# Binder design against the LCCL domain of chicken cysteine-rich secretory protein LCCL domain-containing 1

Target sequence: TVQAITCETTVEQLCPFQKPASHCPRVYCPHNCMQANPHYARVIGTRIYSDISSICRAAVHAGVVRNEGGYVDVMPVDKRKVYIASFLNGIFSESLQNPPGKQ

Starting minibinder sequence: QQEQRDWEALAAALKREQDEMFEQLKREDPEGAAEAARAAEQSESRSFILGPAGQTPREFLEELRRR

A model of the two together, with the target as the first chain:
């Protein structure tokens, strides 16, 4: 079954039990997620993303779909030791910020 | 089971790519690399990878290797 989501939906929201190799439903990403507000649809990482990232904007960043949207498979994986910021396919991604309460 | 192995191979290839990128970042900006690593280590976030639905993970991996 395919689940339609928004440009702001994260893996944390879609698949809250995030074990390695856990199954997430296949999703359909709407068009124009490049234009979504990056404050509400963050992309953290490059080709391996933090689970607080927007699935659909990350998908455009990774080259998995074009801005027109499309079907995307999501596979949770183990936590990365670092997330690398980049500019790819018209989207800026971020490194992970400091934890709350740190400057 | 073959699909799961293909996903695991894709994940391993992307992890290797990320490790190489991180080593390069450490050479170019060692202080920035250390800060990014500390932030990720302190985070409770998990990670994910993505695949196009019309393509197997093996096919996607082969496409990435051509780049």
């Amino acid at each position: 079954t395919v689940q339609a989501i928004t440009c702001e939906t994260t893996v944390e929201q879609l698949c809250p039990f995030q074990k390695p190799a856990s199954h997430c439903p296949r999703v359909y990403c709407p068009h124009n997620c490049m234009q979504a507000n990056p404050h509400y649809a963050r992309v953290i990482g490059t080709r391996i993303y933090s689970d607080i990232s927007s699935i659909c904007r990350a998908a455009v960043h990774a080259g998995v779909v074009r801005n027109e949207g499309g079907y995307v498979d999501v596979m949770p994986v183990d936590k990365r030791k670092v997330y690398i910021a980049s500019f790819l396919n018209g989207i800026f991604s971020e490194s992970l910020q400091n934890p709350p309460g740190k400057q | 089971q073959q699909e799961q192995r293909d996903w695991e191979a894709l994940a391993a290839a992307l992890k290797r790519e990320q490790d190489e990128m991180f080593e390069q970042l450490k050479r170019e900006d060692p202080e920035g690399a250390a800060e990014a690593a500390r932030a990720a280590e302190q985070s409770e976030s998990r990670s994910f990878i993505l695949g196009p639905a019309g393509q197997t993970p093996r096919e996607f991996l082969e496409e990435l290797r051509r780049r």

All structures and effects described here came from computation, and none was measured by experiment.

(1) The first design changed L to F at position 14, in the binder's first helix, where leucine lay against target R47 and I48. Predicted binding was improved, and this became the current lead. F14 kept both partners, while binder Q18 gained hydrogen bonds to target R80 and the I48 backbone. The larger ring may have seated the helix better.

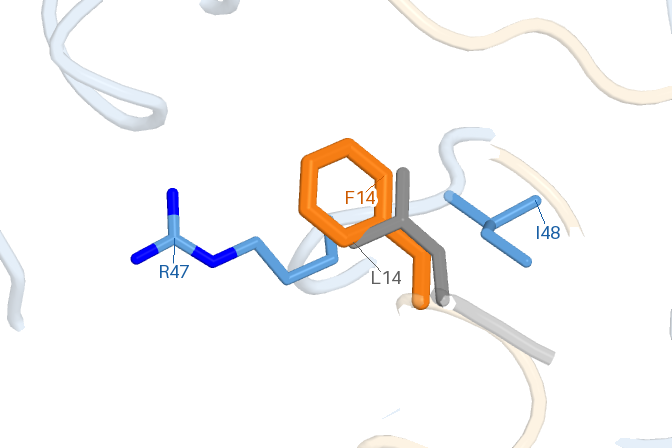
L to F at position 14 beside target R47 and I48, with the old side chain gray, the new one orange and target residues blue. Each close-up shows one of several predicted models, with close polar atoms joined by dashes; some don't hold up in repeat predictions, and the text doesn't count them.

(2) Further along that helix, the change was F to Y at position 22, whose ring touched target V82. Predicted binding was essentially unchanged, and design 1 remained the current lead. Y22 reached target K81 and I84 as well as V82, but the wider contact brought no evident benefit.

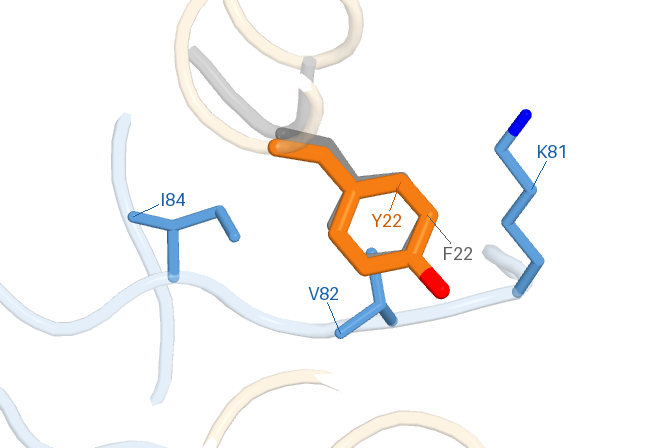
F to Y at position 22, with target K81, V82 and I84.

(3) This design changed Q to E at position 18, where glutamine hydrogen-bonded to target R80 and the backbone of T46 and I48. The change was computed to be neutral and was not kept. E18 formed a salt bridge with R80 but gave up the backbone bonds, probably a roughly even trade.

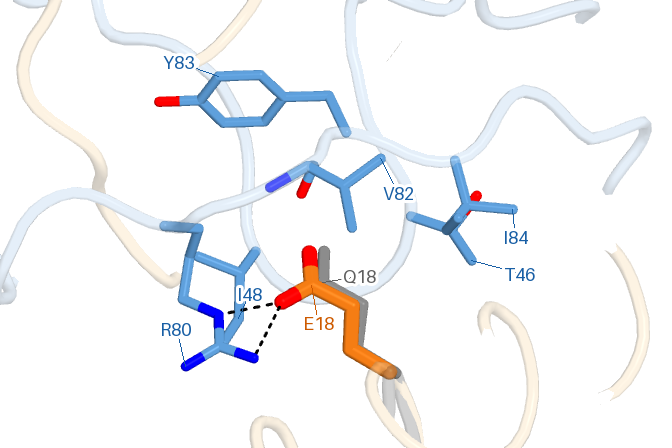
Q to E at position 18, with target T46, I48 and R80.

(4) Four changes came together: W to R at position 7, S to G at position 45, R to H at position 46 and G to N at position 51. On the target, W7 had touched D73 and M75, S45 had bonded to S50, R46 had met F17 and D51, and G51 had paired with the D73 backbone. The set was computed to be unfavorable. Positions 46 and 51 held their contacts, but R7 lost D73 and G45 lost the S50 bond. Either loss could have contributed.

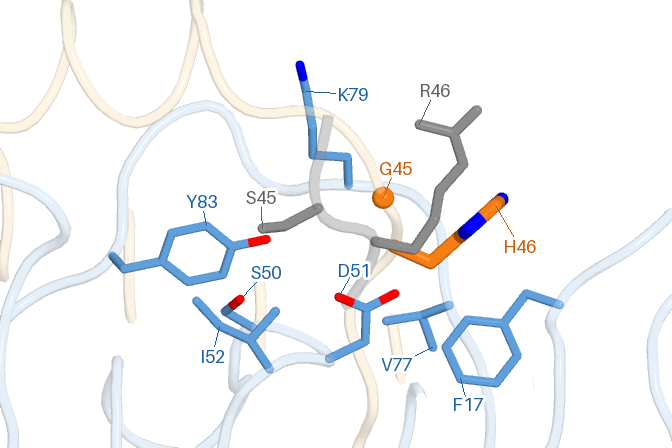
R to H at position 46 and S to G at position 45, with target F17, S50 and D51.

(5) Two loop residues changed, R to F at position 46 and A to N at position 53. R46 had contacted target F17 and D51, and A53 had rested on target R26 and Y71. Predicted binding was reduced. F46 stayed bonded to D51 but left F17, and N53 kept only Y71. Their effects could not be separated.

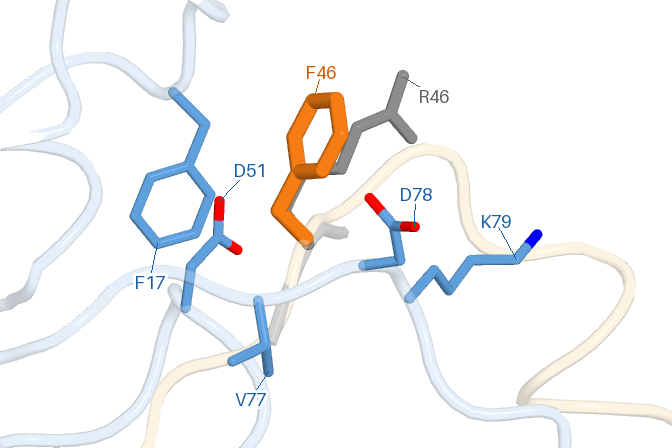
R to F at position 46, with target F17 and D51.

(6) At the end of the binder's strand, the change was P to F at position 52, next to target V64. This design was expected to be a weaker binder. F52 still touched V64, so the cost may have come from losing proline's restraint on the backbone.

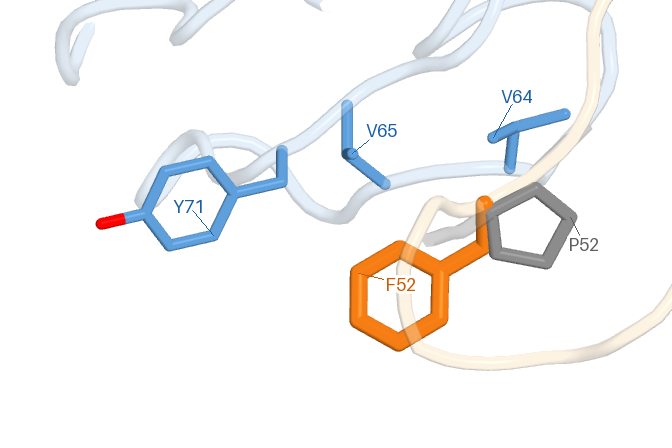
P to F at position 52, with target V64, V65 and Y71.

(7) Q to E at position 18 returned, now with F to Y at position 60 in the third helix. Binder Q18 had bonded to target T46, I48 and R80, and F60 had leaned on target V64. Predicted binding was improved, and both changes entered the current lead. E18 again paired with R80, while Y60 only grazed target R47, A62 and V64. Since E18 alone had been neutral, the gain pointed to Y60 or to the pairing. The effect may have been indirect, as binder S47 gained contacts with target V77 and D78, and binder L50 with target Y49.

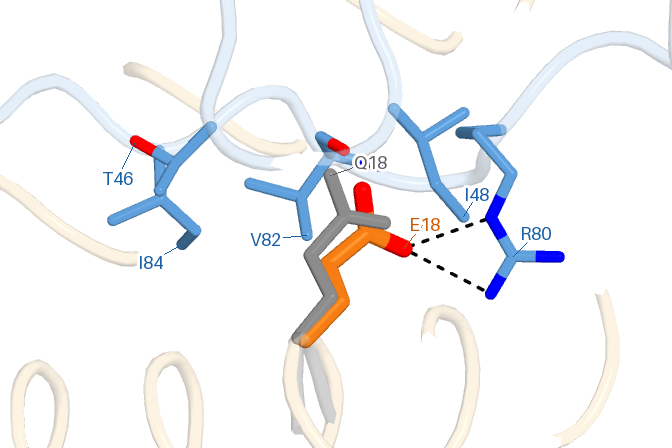
Q to E at position 18, with target T46, I48 and R80.

(8) This design combined F to N at position 14, E to K at position 35, F to V at position 48 and Y to W at position 60. F14 had covered target R47 and I48, E35 and Y60 were peripheral, and F48 sat among target V11, Y49, S50, D51, S53, A58 and V74. Predicted binding was reduced. V48 kept its backbone bond to Y49 but no longer reached S50, D51, S53 or A58. An underfilled pocket was a plausible cause, though the other changes may have shared in it.

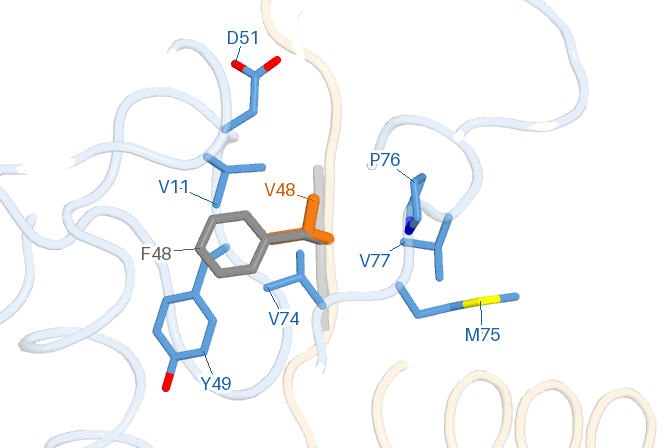
F to V at position 48, with target V11, Y49 and V74.

(9) The changes were I to M at position 49, which touched target I48, M75 and V77, and L to D at position 64, which only brushed target R47. The result was expected to be a much weaker binder. M49 lost I48, and neighboring binder S47 lost its side contact with V77 and its bond to target D78. A new salt bridge from D64 to R47 evidently did not compensate. Branched isoleucine may have suited the strand better, or aspartate may have unsettled the third helix.

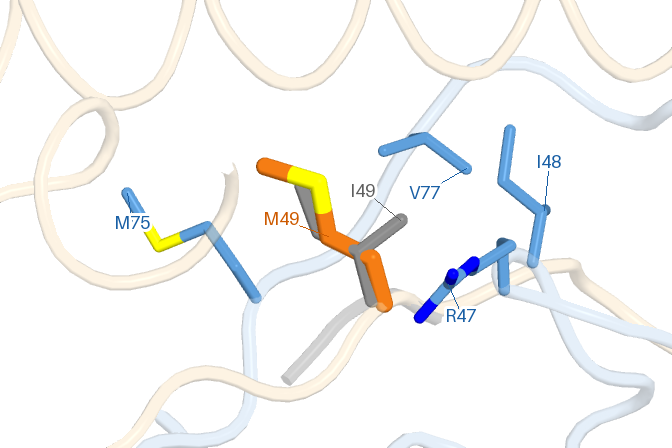
I to M at position 49, with target I48, M75 and V77.

(10) This design changed R to P at position 46, where arginine lay on target F17 and bonded through its backbone to D51. Predicted binding was about unchanged, leaving design 7 as the current lead. Proline lost F17 and one hydrogen bond but sat against D51 and kept the backbone pairing, suggesting that the arginine side chain was dispensable.

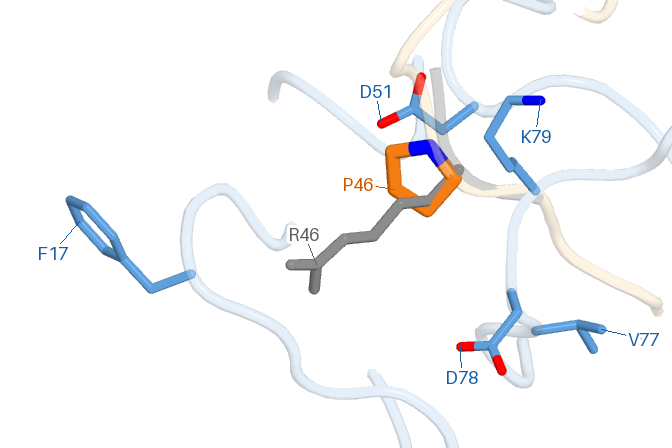
R to P at position 46, with target F17 and D51.

(11) The next set was F to I at position 14, E to Q at position 18, R to Y at position 46 and S to M at position 47. On the target, F14 had met R47 and I48, E18 had met R80, and R46 had met F17 and D51. S47 had hydrogen-bonded to target Y83 and the backbone of V77, D78 and R80. The set was computed to be strongly unfavorable, and no reliable bound structure emerged. Methionine lacks serine's hydroxyl and may not have fitted its niche, although that change was not isolated.

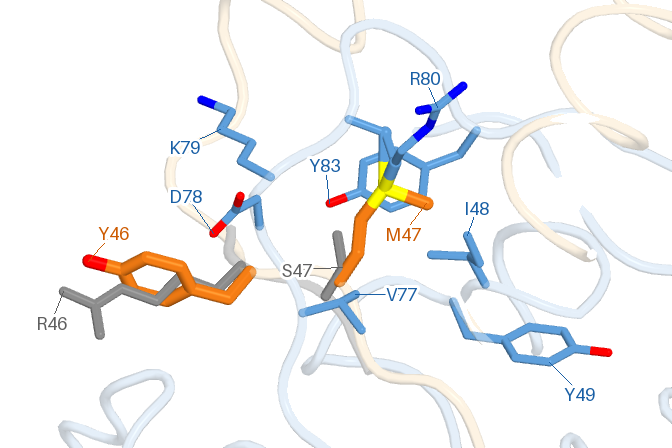
S to M at position 47 and R to Y at position 46, with target V77, D78, R80 and Y83.

(12) This design carried A to I at position 11, M to Q at position 21, E to Q at position 41 and L to K at position 50. A11 had made little contact, M21 had touched target T46 and I84, and the E41 backbone had bonded to target K79. L50 had nestled among target Y49, A58, A59, V72 and V74. Predicted binding was greatly reduced, and the binder could not be placed with confidence. Putting a charged lysine in that hydrophobic pocket was a likely, though unproven, cause.

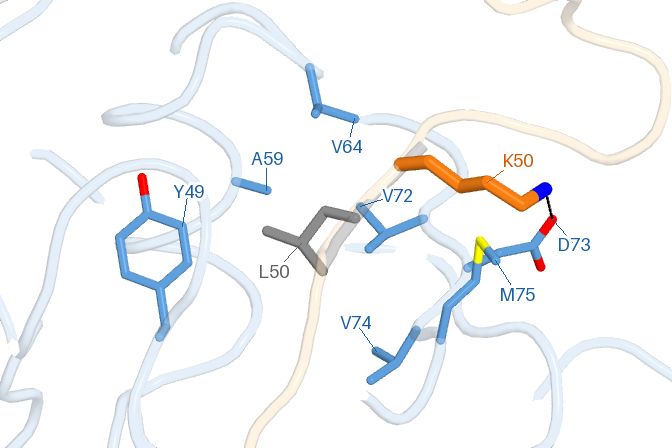
L to K at position 50, with target Y49, A59, V72 and V74.

(13) A single change, R to V at position 46, again replaced the arginine beside target F17 and D51. It was computed to be unfavorable. Valine touched both residues and kept the backbone pairing. It lost the other hydrogen bond to D51, but so had the tolerated proline, and the contacts did not explain the difference.

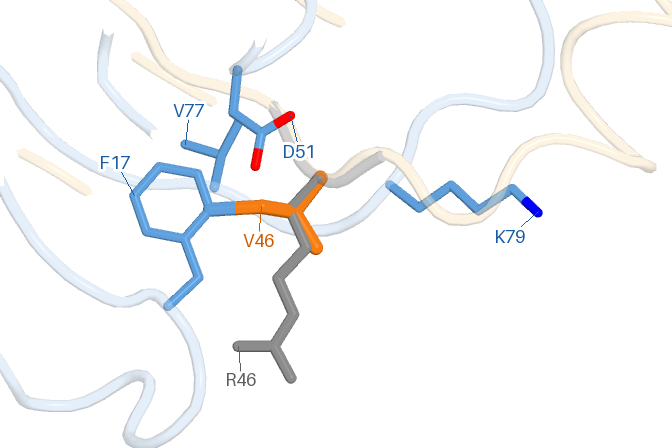
R to V at position 46, with target F17 and D51.

(14) Here the changes were A to E at position 11, F to Y at position 22, E to R at position 35 and R to P at position 46. A11 and E35 had scarcely reached the target, F22 had touched target V82 and I84, and R46 target F17 and D51. The design was expected to be a stronger binder and became the current lead with all four changes. E11 now lay against target V77, P46 met target Q18 and D51, and binder A53 gained a backbone bond to target Y71. Y22 kept the same partners and R35 stayed peripheral. Y22 and P46 had each been neutral alone, so the gain may have come from E11, R35 or the combination.

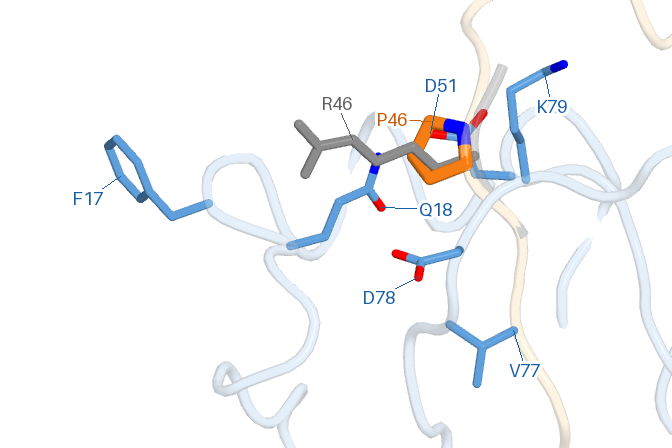
R to P at position 46, with target F17, Q18 and D51.

(15) This design paired A to I at position 40, beside target K79, V82 and Y83, with L to A at position 50, in the pocket around target Y49 and V74. Predicted binding was sharply reduced. I40 added target K81 and L96 but lost its backbone bond to K79, while A50 reached only target A59. Emptying the pocket probably mattered, though the bulkier I40 may also have shifted the second helix.

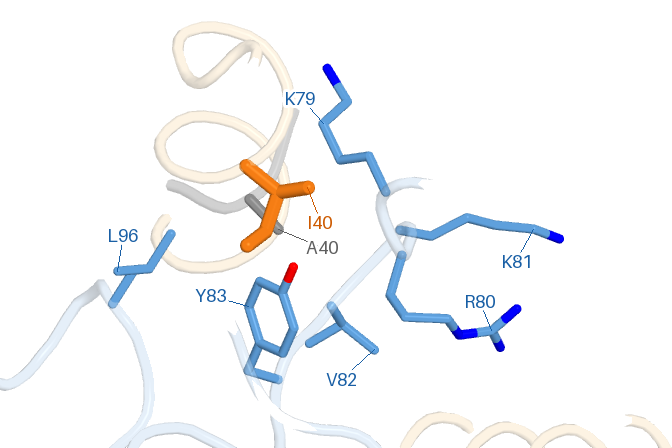
A to I at position 40, with target K79, V82, Y83 and L96.

(16) The changes were Q to N at position 4, P to Y at position 46, S to L at position 47 and P to F at position 52. Q4 had been marginal, while P46 had met target Q18 and D51, S47 target V77, D78 and Y83, and P52 target V64. The set was computed to be highly unfavorable and gave no trustworthy complex. As in design 11, a bulky residue at position 47 was suspect, but both designs also carried Y46, and F52 had been unfavorable alone.

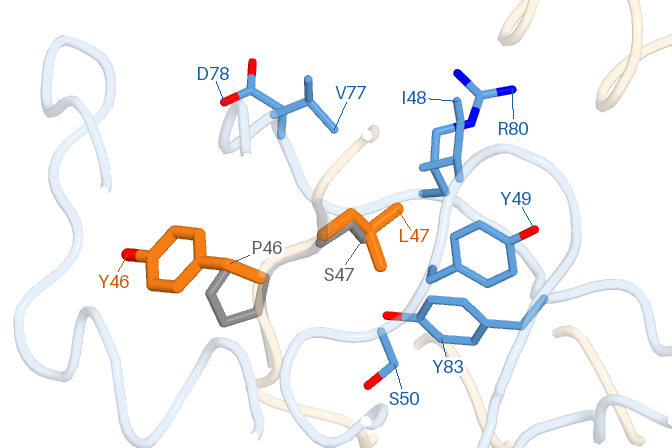
S to L at position 47 and P to Y at position 46, with target V77, D78 and Y83.

(17) This design combined A to N at position 36, S to Y at position 45, F to Y at position 48 and G to F at position 51. A36 and S45 had made only glancing contacts, F48 had filled the pocket lined by target V11, Y49, I55 and A58, and G51 had paired with target D73. It was expected to be a far weaker binder. N36 and Y45 gained bonds to target Y83, and Y48 bonded to the target S53 backbone but lost I55 and A58. F51 pressed on D73, which binder W7 no longer touched. A buried hydroxyl or crowding along the strand may have outweighed the new bonds.

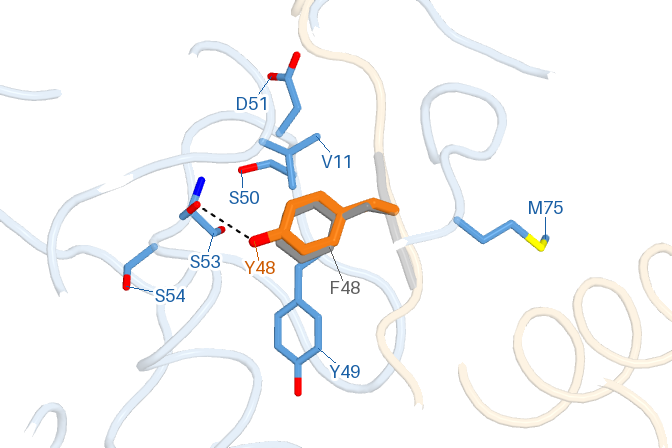
F to Y at position 48, with target V11, Y49 and S53.

Design 14 was the best overall, with predicted binding greatly improved over the start and a confidently modelled interface. It differed from the starting binder by E11, F14, E18, Y22, R35, P46 and Y60.

Final sequence: QQEQRDWEALEAAFKREEDEMYEQLKREDPEGAARAARAAEQSESPSFILGPAGQTPREYLEELRRR

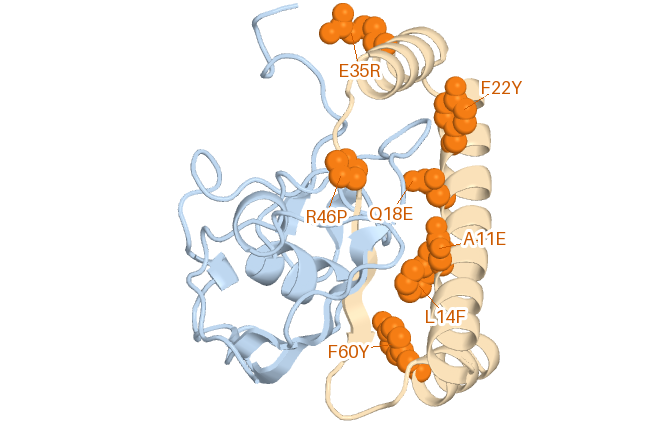
The final complex, with the target pale blue, the binder pale orange and the changed side chains as orange spheres.

The predictions favored keeping the binder's strand, positions 47 to 52, paired with the backbone of target Y49, D73, M75 and V77. Its preferred residues were a small hydrogen-bonding serine at 47, phenylalanine in the pocket at 48, hydrophobic isoleucine and leucine at 49 and 50, glycine at 51 and proline at 52. Every design that altered this strand had reduced predicted binding, although only position 52 was tested alone.

Around the strand, the predictions favored an aromatic ring at 14 against target R47 and I48, and tyrosine at 60 together with glutamate at 18, the latter facing target R80. The best design also retained W7 on target D73 and M75 and a small alanine at 40, while position 46 accepted arginine or proline better than valine. The predictions argued against bulk at 47 or 51, a smaller or more polar residue at 48 or 50, and pursuing extra salt bridges or hydrogen bonds at the expense of the strand's fit.